The target was a GIY-YIG domain-containing protein, and the binder was a nanobody. The site ran across helices, a short stretch of strand and nearby loops, with a mixture of charged, polar and aromatic side chains.

Target sequence: MPARPTVYIMTNRPRGTLYVGVTGNLVRRVWEHRSHAMPGFTDRYNLEHLVWFEAHDRPGTAIQREKSLKRWRRQWKIELVEAHNPAWRDLWAQIAGP

Starting nanobody: EVQLVESGGGLVQPGGSLRLSCAASGRTFGLDTMAWYRQAPGKGRELVAGITSVGSTNYADSVKGRFTISRDNAKNTLYLQMNSLRPEDTAVYYCAALILFLDPSGNLYRGPKRYWGQGTLVTVSS

Predicted structure:
Amino acid sequence: MPARPTVYIMTNRPRGTLYVGVTGNLVRRVWEHRSHAMPGFTDRYNLEHLVWFEAHDRPGTAIQREKSLKRWRRQWKIELVEAHNPAWRDLWAQIAGP
Amino acid sequence: EVQLVESGGGLVQPGGSLRLSCAASGRTFGLDTMAWYRQAPGKGRELVAGITSVGSTNYADSVKGRFTISRDNAKNTLYLQMNSLRPEDTAVYYCAALILFLDPSGNLYRGPKRYWGQGTLVTVSS
């Protein structure tokens, strides 16, 4: 099955520290964040919860969206998350599947 | 400046179906995430389902498999197909939409704003 380029946001708690990323394989990438497999920002701040994602048809649009979101003020990213996921649910279960 | 008008609510027997619609009008440039919320008597407002501008969806566990959110971006209209309705689905259903205030370069010049409709009542009862 083709992997879709996906923009996503990780956090450690509701309205917590936010990380914006883009990936061709959301399940693998979020698993890497959750398992602390990579040193860095998400590891340092325990950003284990996936709270927003958006799958795109083309890598170019996903990259453009990710670059745009990285320029957004923090409060604007919070508003985006809360519009779709007001409870700040960890969405991992939705993408991990049986 | 954005108006959201819900329709399609009503009284239905358990096991029945309804389709809700929400038309967005006014200044709809920058329309992004749309969502359905519901509020039962004596309870808080809760998310039912959300959908991004590119079609990524999120559902409450209680409605997964029974409800389907969709949108028609050309018409700025949001839909909720509700199947296998239960008495606990009884609530006022609200449409919500996030508007991005974009300049010609595609950058936000002010914070996104969420707009709400007035709601449509769904009653599931024998």
């Amino acid at each position: 099955m083709p992997a879709r380029p996906t923009v996503y946001i990780m956090t450690n708690r509701p309205r917590g520290t936010l990380y914006v990323g883009v990936t061709g394989n959301l399940v693998r990438r979020v698993w890497e964040h959750r398992s602390h497999a990579m040193p860095g920002f998400t590891d340092r701040y325990n950003l284990e919860h996936l709270v927003w994602f958006e799958a795109h048809d083309r890598p170019g649009t996903a990259i453009q969206r990710e670059k745009s979101l990285k320029r957004w003020r923090r409060q604007w990213k919070i508003e985006l998350v809360e519009a779709h996921n007001p409870a700040w649910r960890d969405l991992w279960a939705q993408i991990a599947g049986p | 400046e954005v108006q959201l008008v819900e329709s399609g609510g009503g009284l239905v027997q358990p096991g029945g179906s309804l389709r809700l619609s929400c038309a967005a009008s006014g200044r709809t440039f920058g329309l992004d995430t749309m969502a359905w919320y519901r509020q039962a008597p004596g309870k808080g407002r809760e998310l039912v389902a959300g959908i991004t501008s590119v079609g990524s969806t999120n559902y409450a566990d209680s409605v997964k498999g029974r409800f389907t959110i969709s949108r028609d971006n050309a018409k700025n209209t949001l839909y909720l197909q509700m199947n296998s309705l239960r008495p606990e689905d009884t609530a006022v259903y609200y449409c919500a939409a996030l508007i991005l205030f974009l300049d010609p370069s595609g950058n936000l010049y002010r914070g996104p704003k969420r707009y709400w409709g007035q709601g449509t009542l769904v009653t599931v009862s024998s």

Everything said here about binding, structures and outcomes alike, was computed rather than measured. Numbering is sequential along each chain and follows no antibody scheme. Every substitution was in the binder, and each mutant was built from and compared with the best design so far, which I'll call the incumbent.

The first mutant changed threonine 52 to serine in CDR2, where the threonine lay against the target's Glu54. With this substitution, the binder was predicted to grip about as tightly as the starting design, which stayed the incumbent. Ser52 still rested on Glu54 while some other contacts shifted. Serine keeps the hydroxyl and drops a methyl, so that methyl probably contributed little.

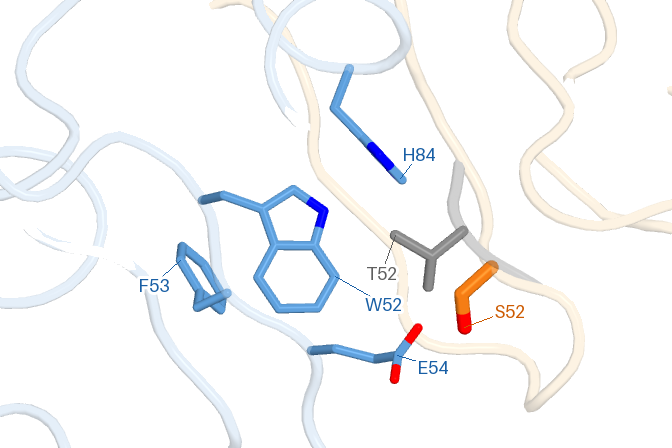
Threonine 52 to serine, with the old side chain gray, the new one orange, and target residues Trp52, Phe53, Glu54 and His84 blue. Only one of the repeated predictions is pictured each time, with dashes for its possible hydrogen bonds; only those that persist from model to model count as bonds in the text.

In CDR3, proline 112 to tyrosine replaced a residue that sat against the target's Trp76. This greatly weakened predicted binding. The mutant could not be placed on the target with confidence, so there were no contacts to interpret. A long, rigid phenol may have been too much to fit beside the tryptophan.

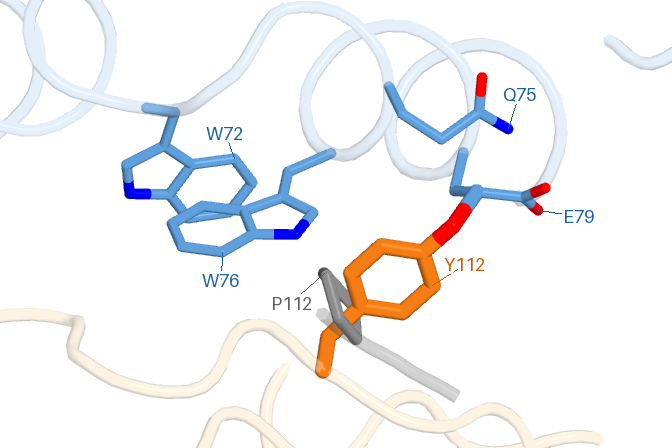
Proline 112 to tyrosine, near the target's Trp72, Gln75, Trp76 and Glu79.

The binder's Leu98, also in CDR3, nestled against Leu80 and Ala83 on a target helix. Binding was computed for leucine 98 to phenylalanine, which hurt it badly. No dependable bound arrangement emerged. Both side chains are hydrophobic, so I suspect shape: a flat ring may not fit where a branched chain did.

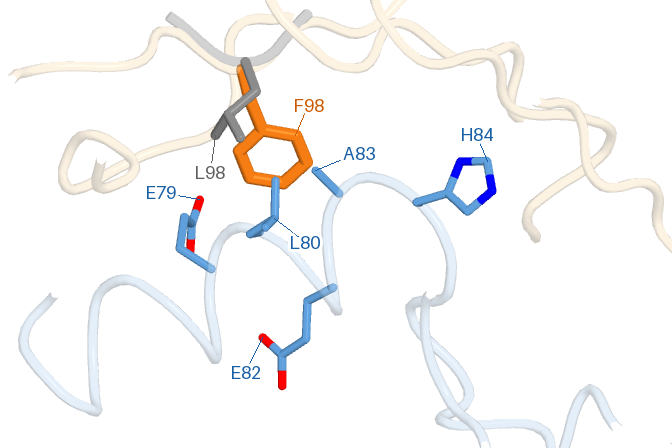
Leucine 98 to phenylalanine, overlaid on the earlier pose beside target Leu80, Ala83 and His84.

Glycine 111 to phenylalanine altered a CDR3 position that only grazed the target's Trp76. Once it was made, the modelled grip was far looser than the incumbent's, and the binder's position became uncertain. The ring might have clashed, or the loop might have needed glycine's backbone freedom.

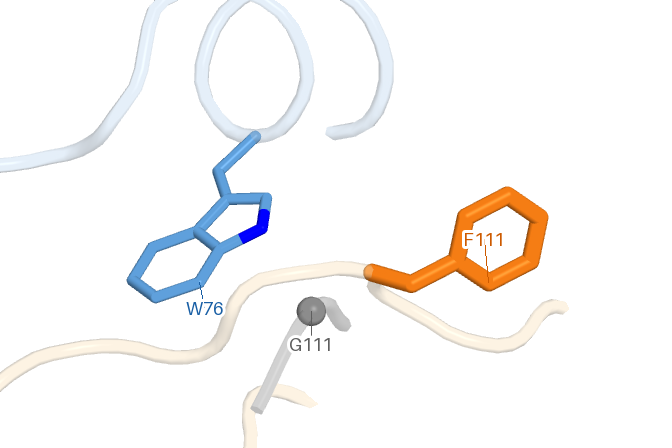
Glycine 111 to phenylalanine, overlaid on the earlier pose beside target Trp76.

Over in CDR2, Gly50 made only glancing contact with the target's His84. Changing glycine 50 to isoleucine sharply weakened predicted binding and left no trustworthy model of the complex. A branched side chain where there had been none could have crowded the histidine.

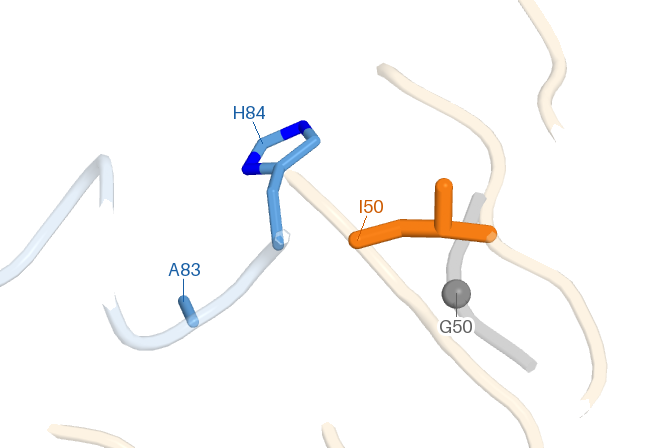
Glycine 50 to isoleucine, with the target's Ala83 and His84.

The next mutant combined tyrosine 109 to lysine with proline 112 to isoleucine in CDR3. Tyr109 had no consistent partner on the target, while Pro112 lay on the target's Trp76. The pair helped predicted binding, and this mutant became the incumbent. Ile112 lay against both Trp72 and Trp76 of the target, whereas Lys109 merely brushed Trp76. An aliphatic side chain covering both indoles is an appealing explanation, but neither substitution was tested alone, so the credit belongs to the pair.

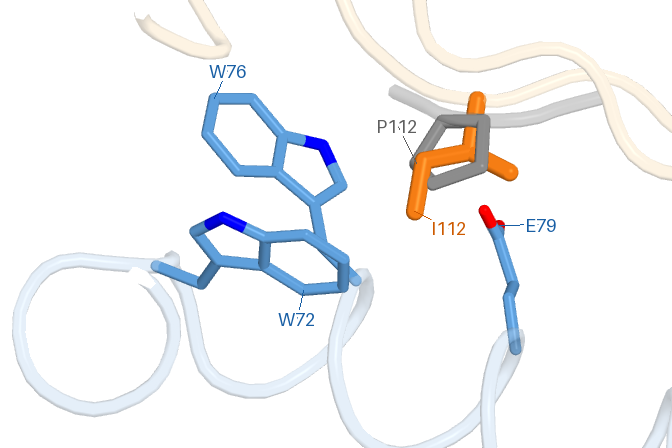
Proline 112 to isoleucine, with the target's Trp72, Trp76 and Glu79.

Isoleucine 51 to leucine came together with leucine 100 to tryptophan. Ile51 in CDR2 had skimmed the target's His84, and Leu100 in CDR3 had leaned on its Trp72. With both made, the binder was expected to hold far more loosely than the incumbent. It could not be positioned reliably, and either the bulky indole or the altered branching at 51 could have been responsible.

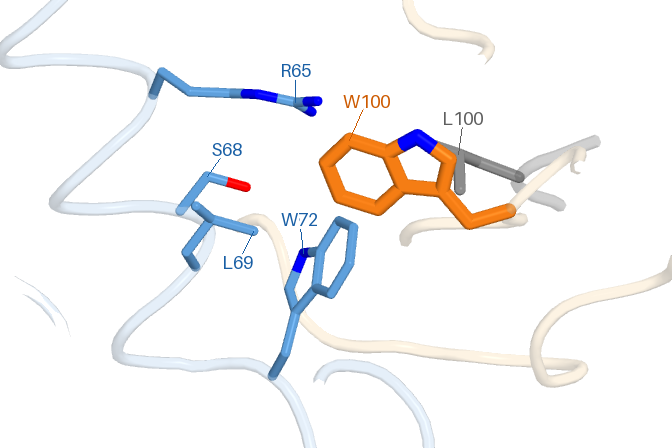
Leucine 100 to tryptophan, overlaid on the earlier pose near target Arg65, Ser68, Leu69 and Trp72.

In the incumbent, the binder's Thr52 both touched and hydrogen-bonded to the target's Glu54. Threonine 52 to histidine weakened computed binding severely, leaving the bound geometry unresolved. Since serine had been tolerated earlier, this spot probably suited a small hydroxyl side chain and lacked room for an imidazole.

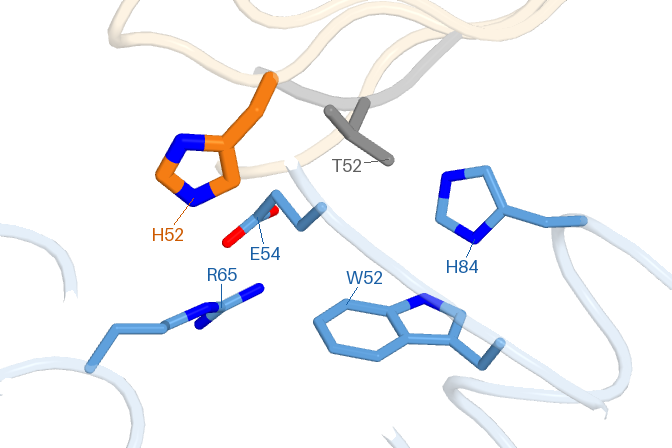
Threonine 52 to histidine, among the target's Trp52, Glu54, Arg65 and His84.

Leucine 108 to phenylalanine changed a CDR3 residue that contacted the target's Trp72 and Trp76. The substitution hurt predicted binding. Phe108 kept no consistent contact with the target. Putting an aromatic ring near tryptophans does not guarantee stacking, and leucine probably matched their surface better.

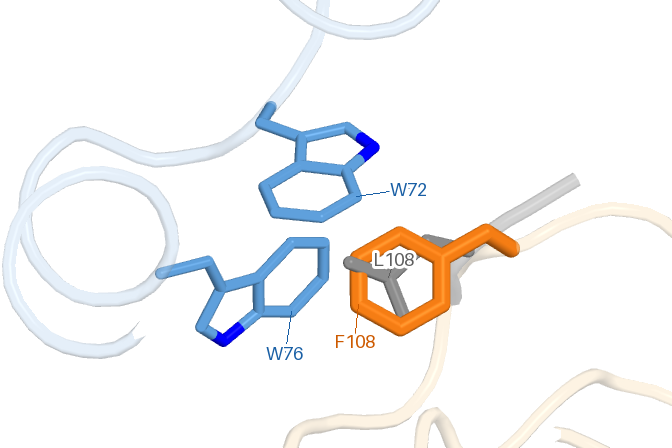
Leucine 108 to phenylalanine, with the target's Trp72 and Trp76.

Asn58 in the binder's CDR2 lay against the target's His84 and hydrogen-bonded to its backbone. After asparagine 58 to glutamine, the binder was predicted to grip more tightly, making this the new incumbent. Gln58 itself only brushed the target's Phe53, His84 and Leu91. However, the backbones of binder Met34 and Ile51 now hydrogen-bonded to His84, and the framework's Leu47 switched from the target's Pro86 to His84. The benefit therefore looked indirect: releasing the asparagine's hold may have let the histidine settle against the nanobody's backbone.

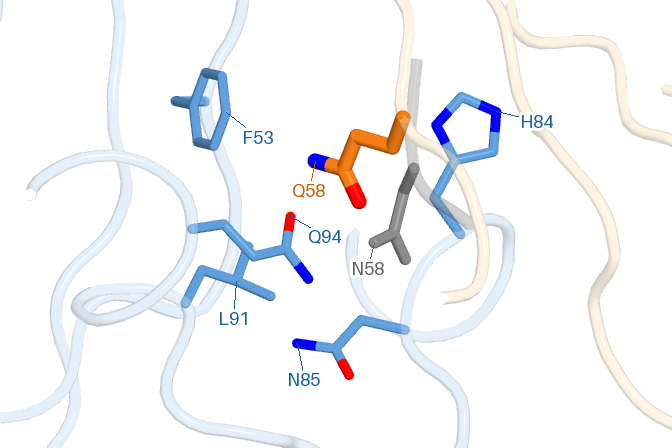
Asparagine 58 to glutamine, near the target's Phe53, His84, Leu91 and Gln94.

Aspartate 32 to glutamate in CDR1 was paired with serine 56 to asparagine in CDR2. Asp32 had formed a salt bridge with the target's Arg65, while Ser56 had touched its Glu54 and hydrogen-bonded to its Ala55 backbone. Together they greatly weakened predicted binding. Those local contacts survived and some packing was added, but binder Met34 and Ile51 lost their hydrogen bonds to target His84, as did Thr52 to Glu54. The longer side chains may have kept their partners by nudging the binder out of position.

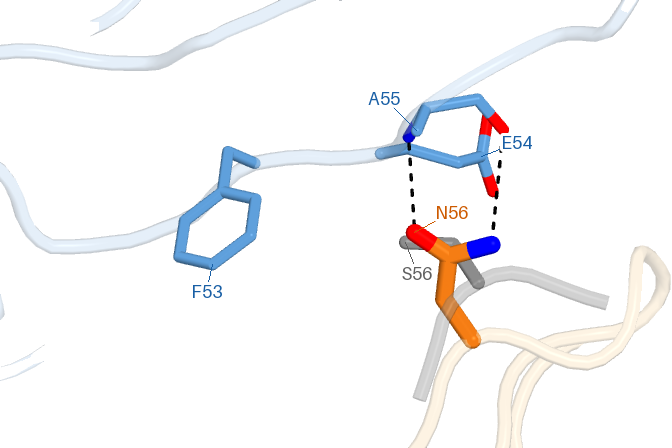
Serine 56 to asparagine, beside the target's Phe53, Glu54 and Ala55.

Glycine 50 to leucine revisited the position that lightly touched the target's His84. This hurt modelled binding. Leu50 did press against His84, binder Thr33 gained a hydrogen bond to it, and binder Gln58 engaged the target's Phe53. In exchange, His84 lost its hydrogen bonds to the binder's Met34 and Ile51 and its contact with Leu47. As suspected for isoleucine, the side chain probably took up space the histidine needed.

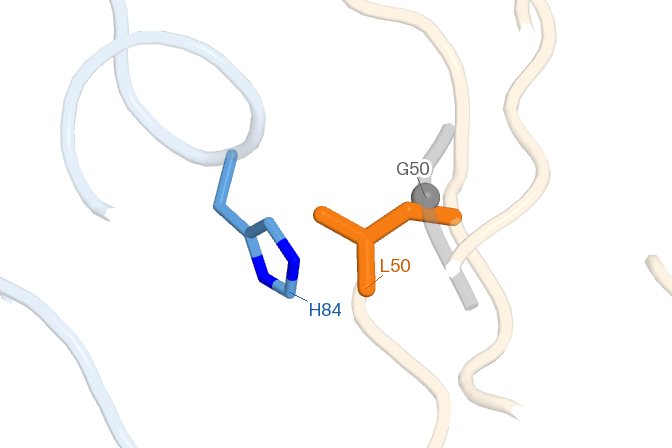
Glycine 50 to leucine, with the target's His84.

Serine 56 to asparagine was then made alone, at the contact with the target's Glu54 and Ala55. The expected grip was looser than the incumbent's. Asn56 kept serine's contacts and added packing against Ala55, yet binder Met34 and Ile51 again lost their bonds to target His84, and binder Val54 left target His56. Asparagine thus seemed sufficient to unseat the histidine, and the larger loss in the earlier pair suggested that Glu32 had added harm.

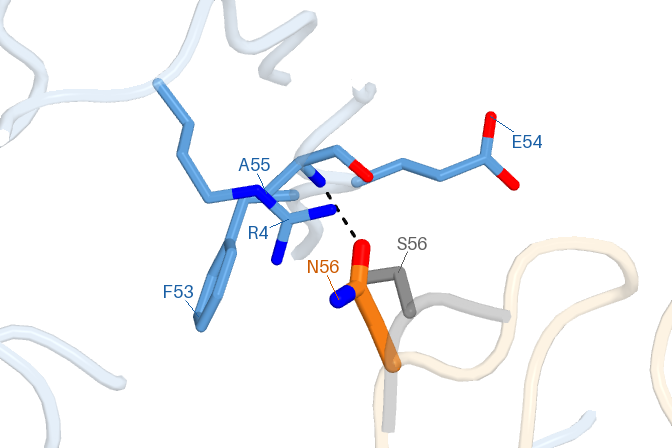
Serine 56 to asparagine, with the target's Arg4, Phe53, Glu54 and Ala55.

Another mutant joined serine 56 to asparagine with leucine 108 to isoleucine, altering contacts with the target's strand and with its Trp72 and Trp76, respectively. The combination weakened predicted binding. Ile108 still reached both tryptophans and Asn56 still held the strand, but the binder's backbone bonds to target His84 vanished once more. This resembled Asn56 alone, so isoleucine at 108 apparently made little difference.

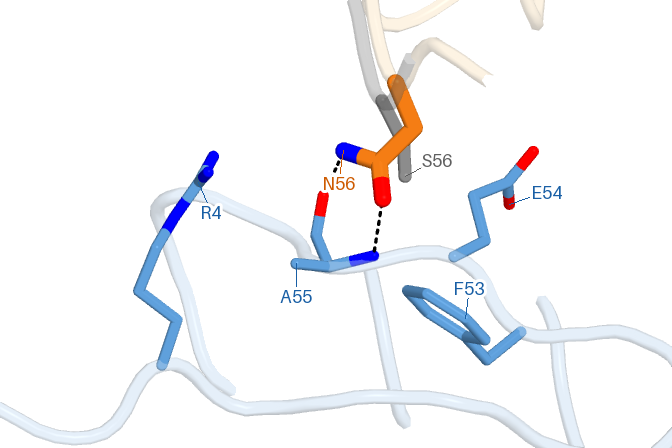
Serine 56 to asparagine in the double mutant, near target Arg4, Phe53, Glu54 and Ala55.

Leucine 100 to phenylalanine and isoleucine 112 to valine were tried together in CDR3. Both old residues touched the target's Trp72, and Ile112 also touched its Trp76. The pair hurt computed binding badly, and no credible complex came out. Enlarging one side chain while trimming the other may have spoiled the fit around the tryptophans, though their effects could not be separated.

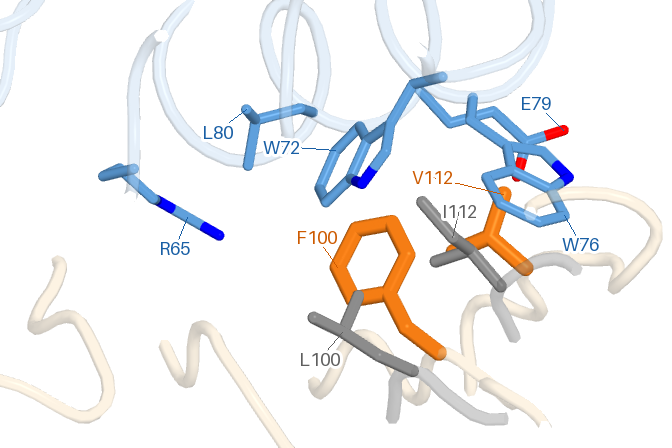
Leucine 100 to phenylalanine and isoleucine 112 to valine, around target Trp72, Trp76 and Leu80.

Threonine 33 to serine removed a methyl from a CDR1 residue lying against the target's His84. With that done, the binder was predicted to hold on more tightly, and the mutant took over as incumbent. Ser33 still touched His84. In the framework, Tyr37 gained a hydrogen bond to the backbone of target Glu82, and Leu47 regained target Pro86. The smaller side chain plausibly let this stretch of the target sit more snugly.

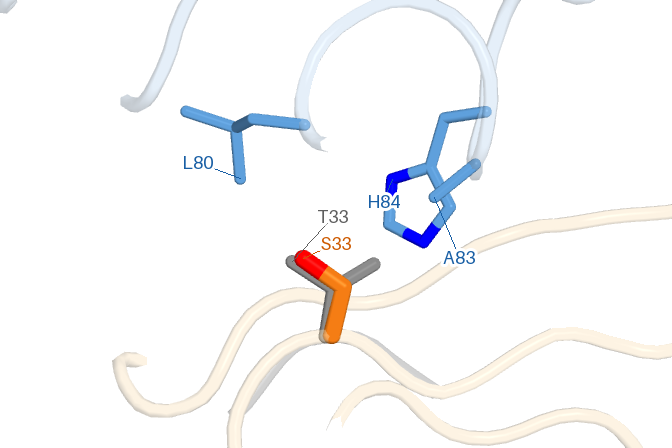
Threonine 33 to serine, with the target's Leu80, Ala83 and His84.

Serine 33 to valine was combined with lysine 109 to methionine, replacing residues that rested on the target's His84 and grazed its Trp76, respectively. Predicted binding was much weaker. Val33 still met His84, and Met109 lay on target Trp72 and Trp76, but binder Leu108 lost both tryptophans. The binder's Asp32 also ended up near the like-charged target Glu54. Displacement of the leucine and charge repulsion were both possible causes, and neither substitution could be singled out.

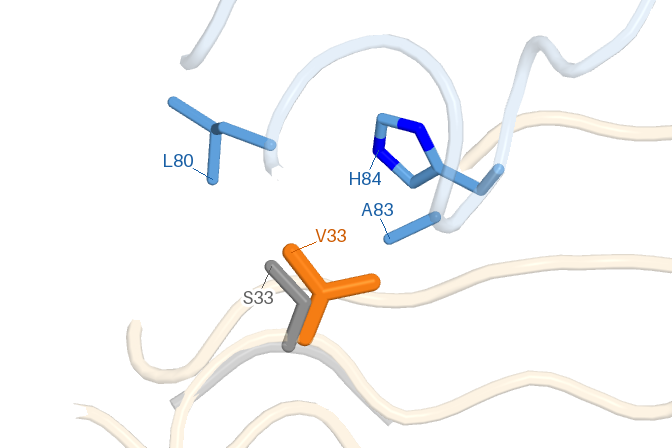
Serine 33 to valine, with the target's Leu80, Ala83 and His84.

Isoleucine 51 to leucine was evaluated alone, at a residue whose backbone now hydrogen-bonded to the target's His84. It hurt predicted binding severely. Leu51 scarcely reached His84, and binder Ser33 lost its contact with the histidine too. Although the bond came from the backbone, isoleucine's shape probably helped hold that backbone in place.

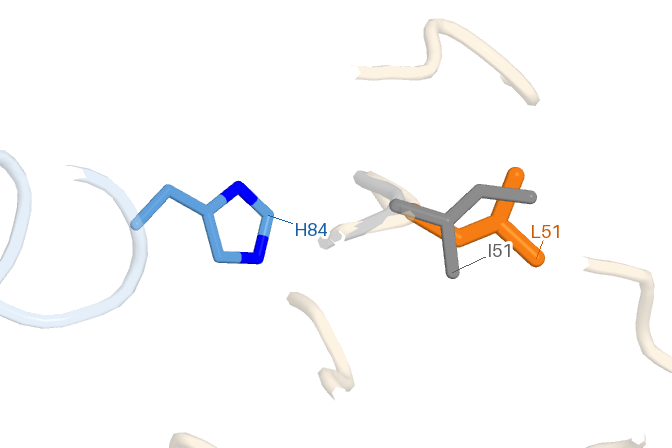
Isoleucine 51 to leucine, beside the target's His84.

Serine 33 to aspartate and glycine 50 to phenylalanine changed two neighbours of the target's His84, the first lying against it and the second just within reach. The resulting grip was modelled as far looser than the incumbent's, with no reliable placement of the binder. A buried charge, an oversized ring or both may have disrupted the histidine's surroundings.

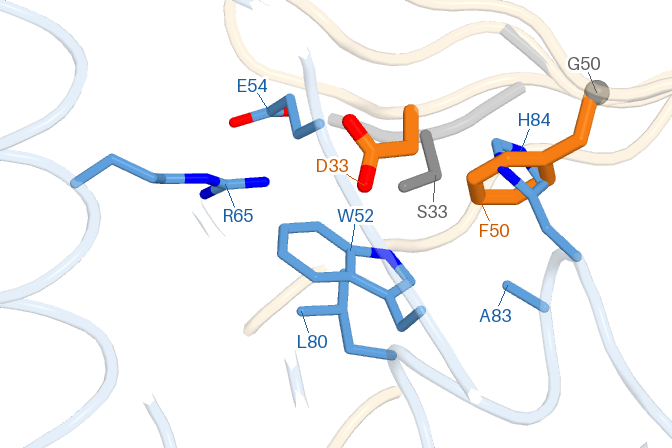
Serine 33 to aspartate and glycine 50 to phenylalanine, overlaid on the earlier pose near target Glu54, Arg65, Ala83 and His84.

The best design overall carried threonine 33 to serine, asparagine 58 to glutamine, tyrosine 109 to lysine and proline 112 to isoleucine. It was predicted to bind far better than the starting nanobody, and its interface was modelled with confidence.

Final sequence: EVQLVESGGGLVQPGGSLRLSCAASGRTFGLDSMAWYRQAPGKGRELVAGITSVGSTQYADSVKGRFTISRDNAKNTLYLQMNSLRPEDTAVYYCAALILFLDPSGNLKRGIKRYWGQGTLVTVSS

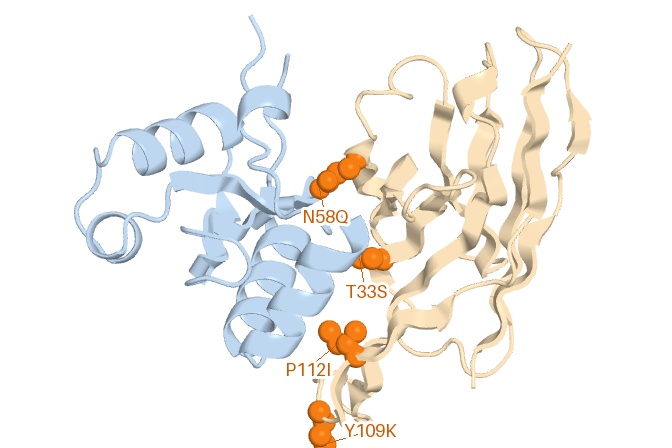
The whole final complex, with the target pale blue, the binder pale orange, and side chains that differ from the start as orange spheres.

Above all, the predictions favored a binder that left room for the target's His84 to hydrogen-bond with the backbones of binder Met34 and Ile51. That meant serine at 33, glycine at 50, isoleucine at 51 and glutamine at 58, with the framework's Tyr37 and Leu47 holding the target from Glu82 to Pro86. Along the target's Glu54 and Ala55, they favored small hydroxyl side chains at binder positions 52 and 56, with Asp32 paired to the target's Arg65 nearby.

In CDR3, the predictions favored branched aliphatic residues: Leu98 against the target's Leu80 and Ala83, Leu100 against its Trp72, and Leu108 and Ile112 across its Trp72 and Trp76, with Lys109 at the edge. Every mutant that introduced an aromatic residue into this loop fared worse, though those at 100 also carried a second substitution. The things to avoid were added rings in CDR3, bulk around the target's His84, and asparagine at binder position 56. Even conservative swaps that gained contacts were predicted to bind more weakly when they cost the histidine its hydrogen bonds to the binder's backbone.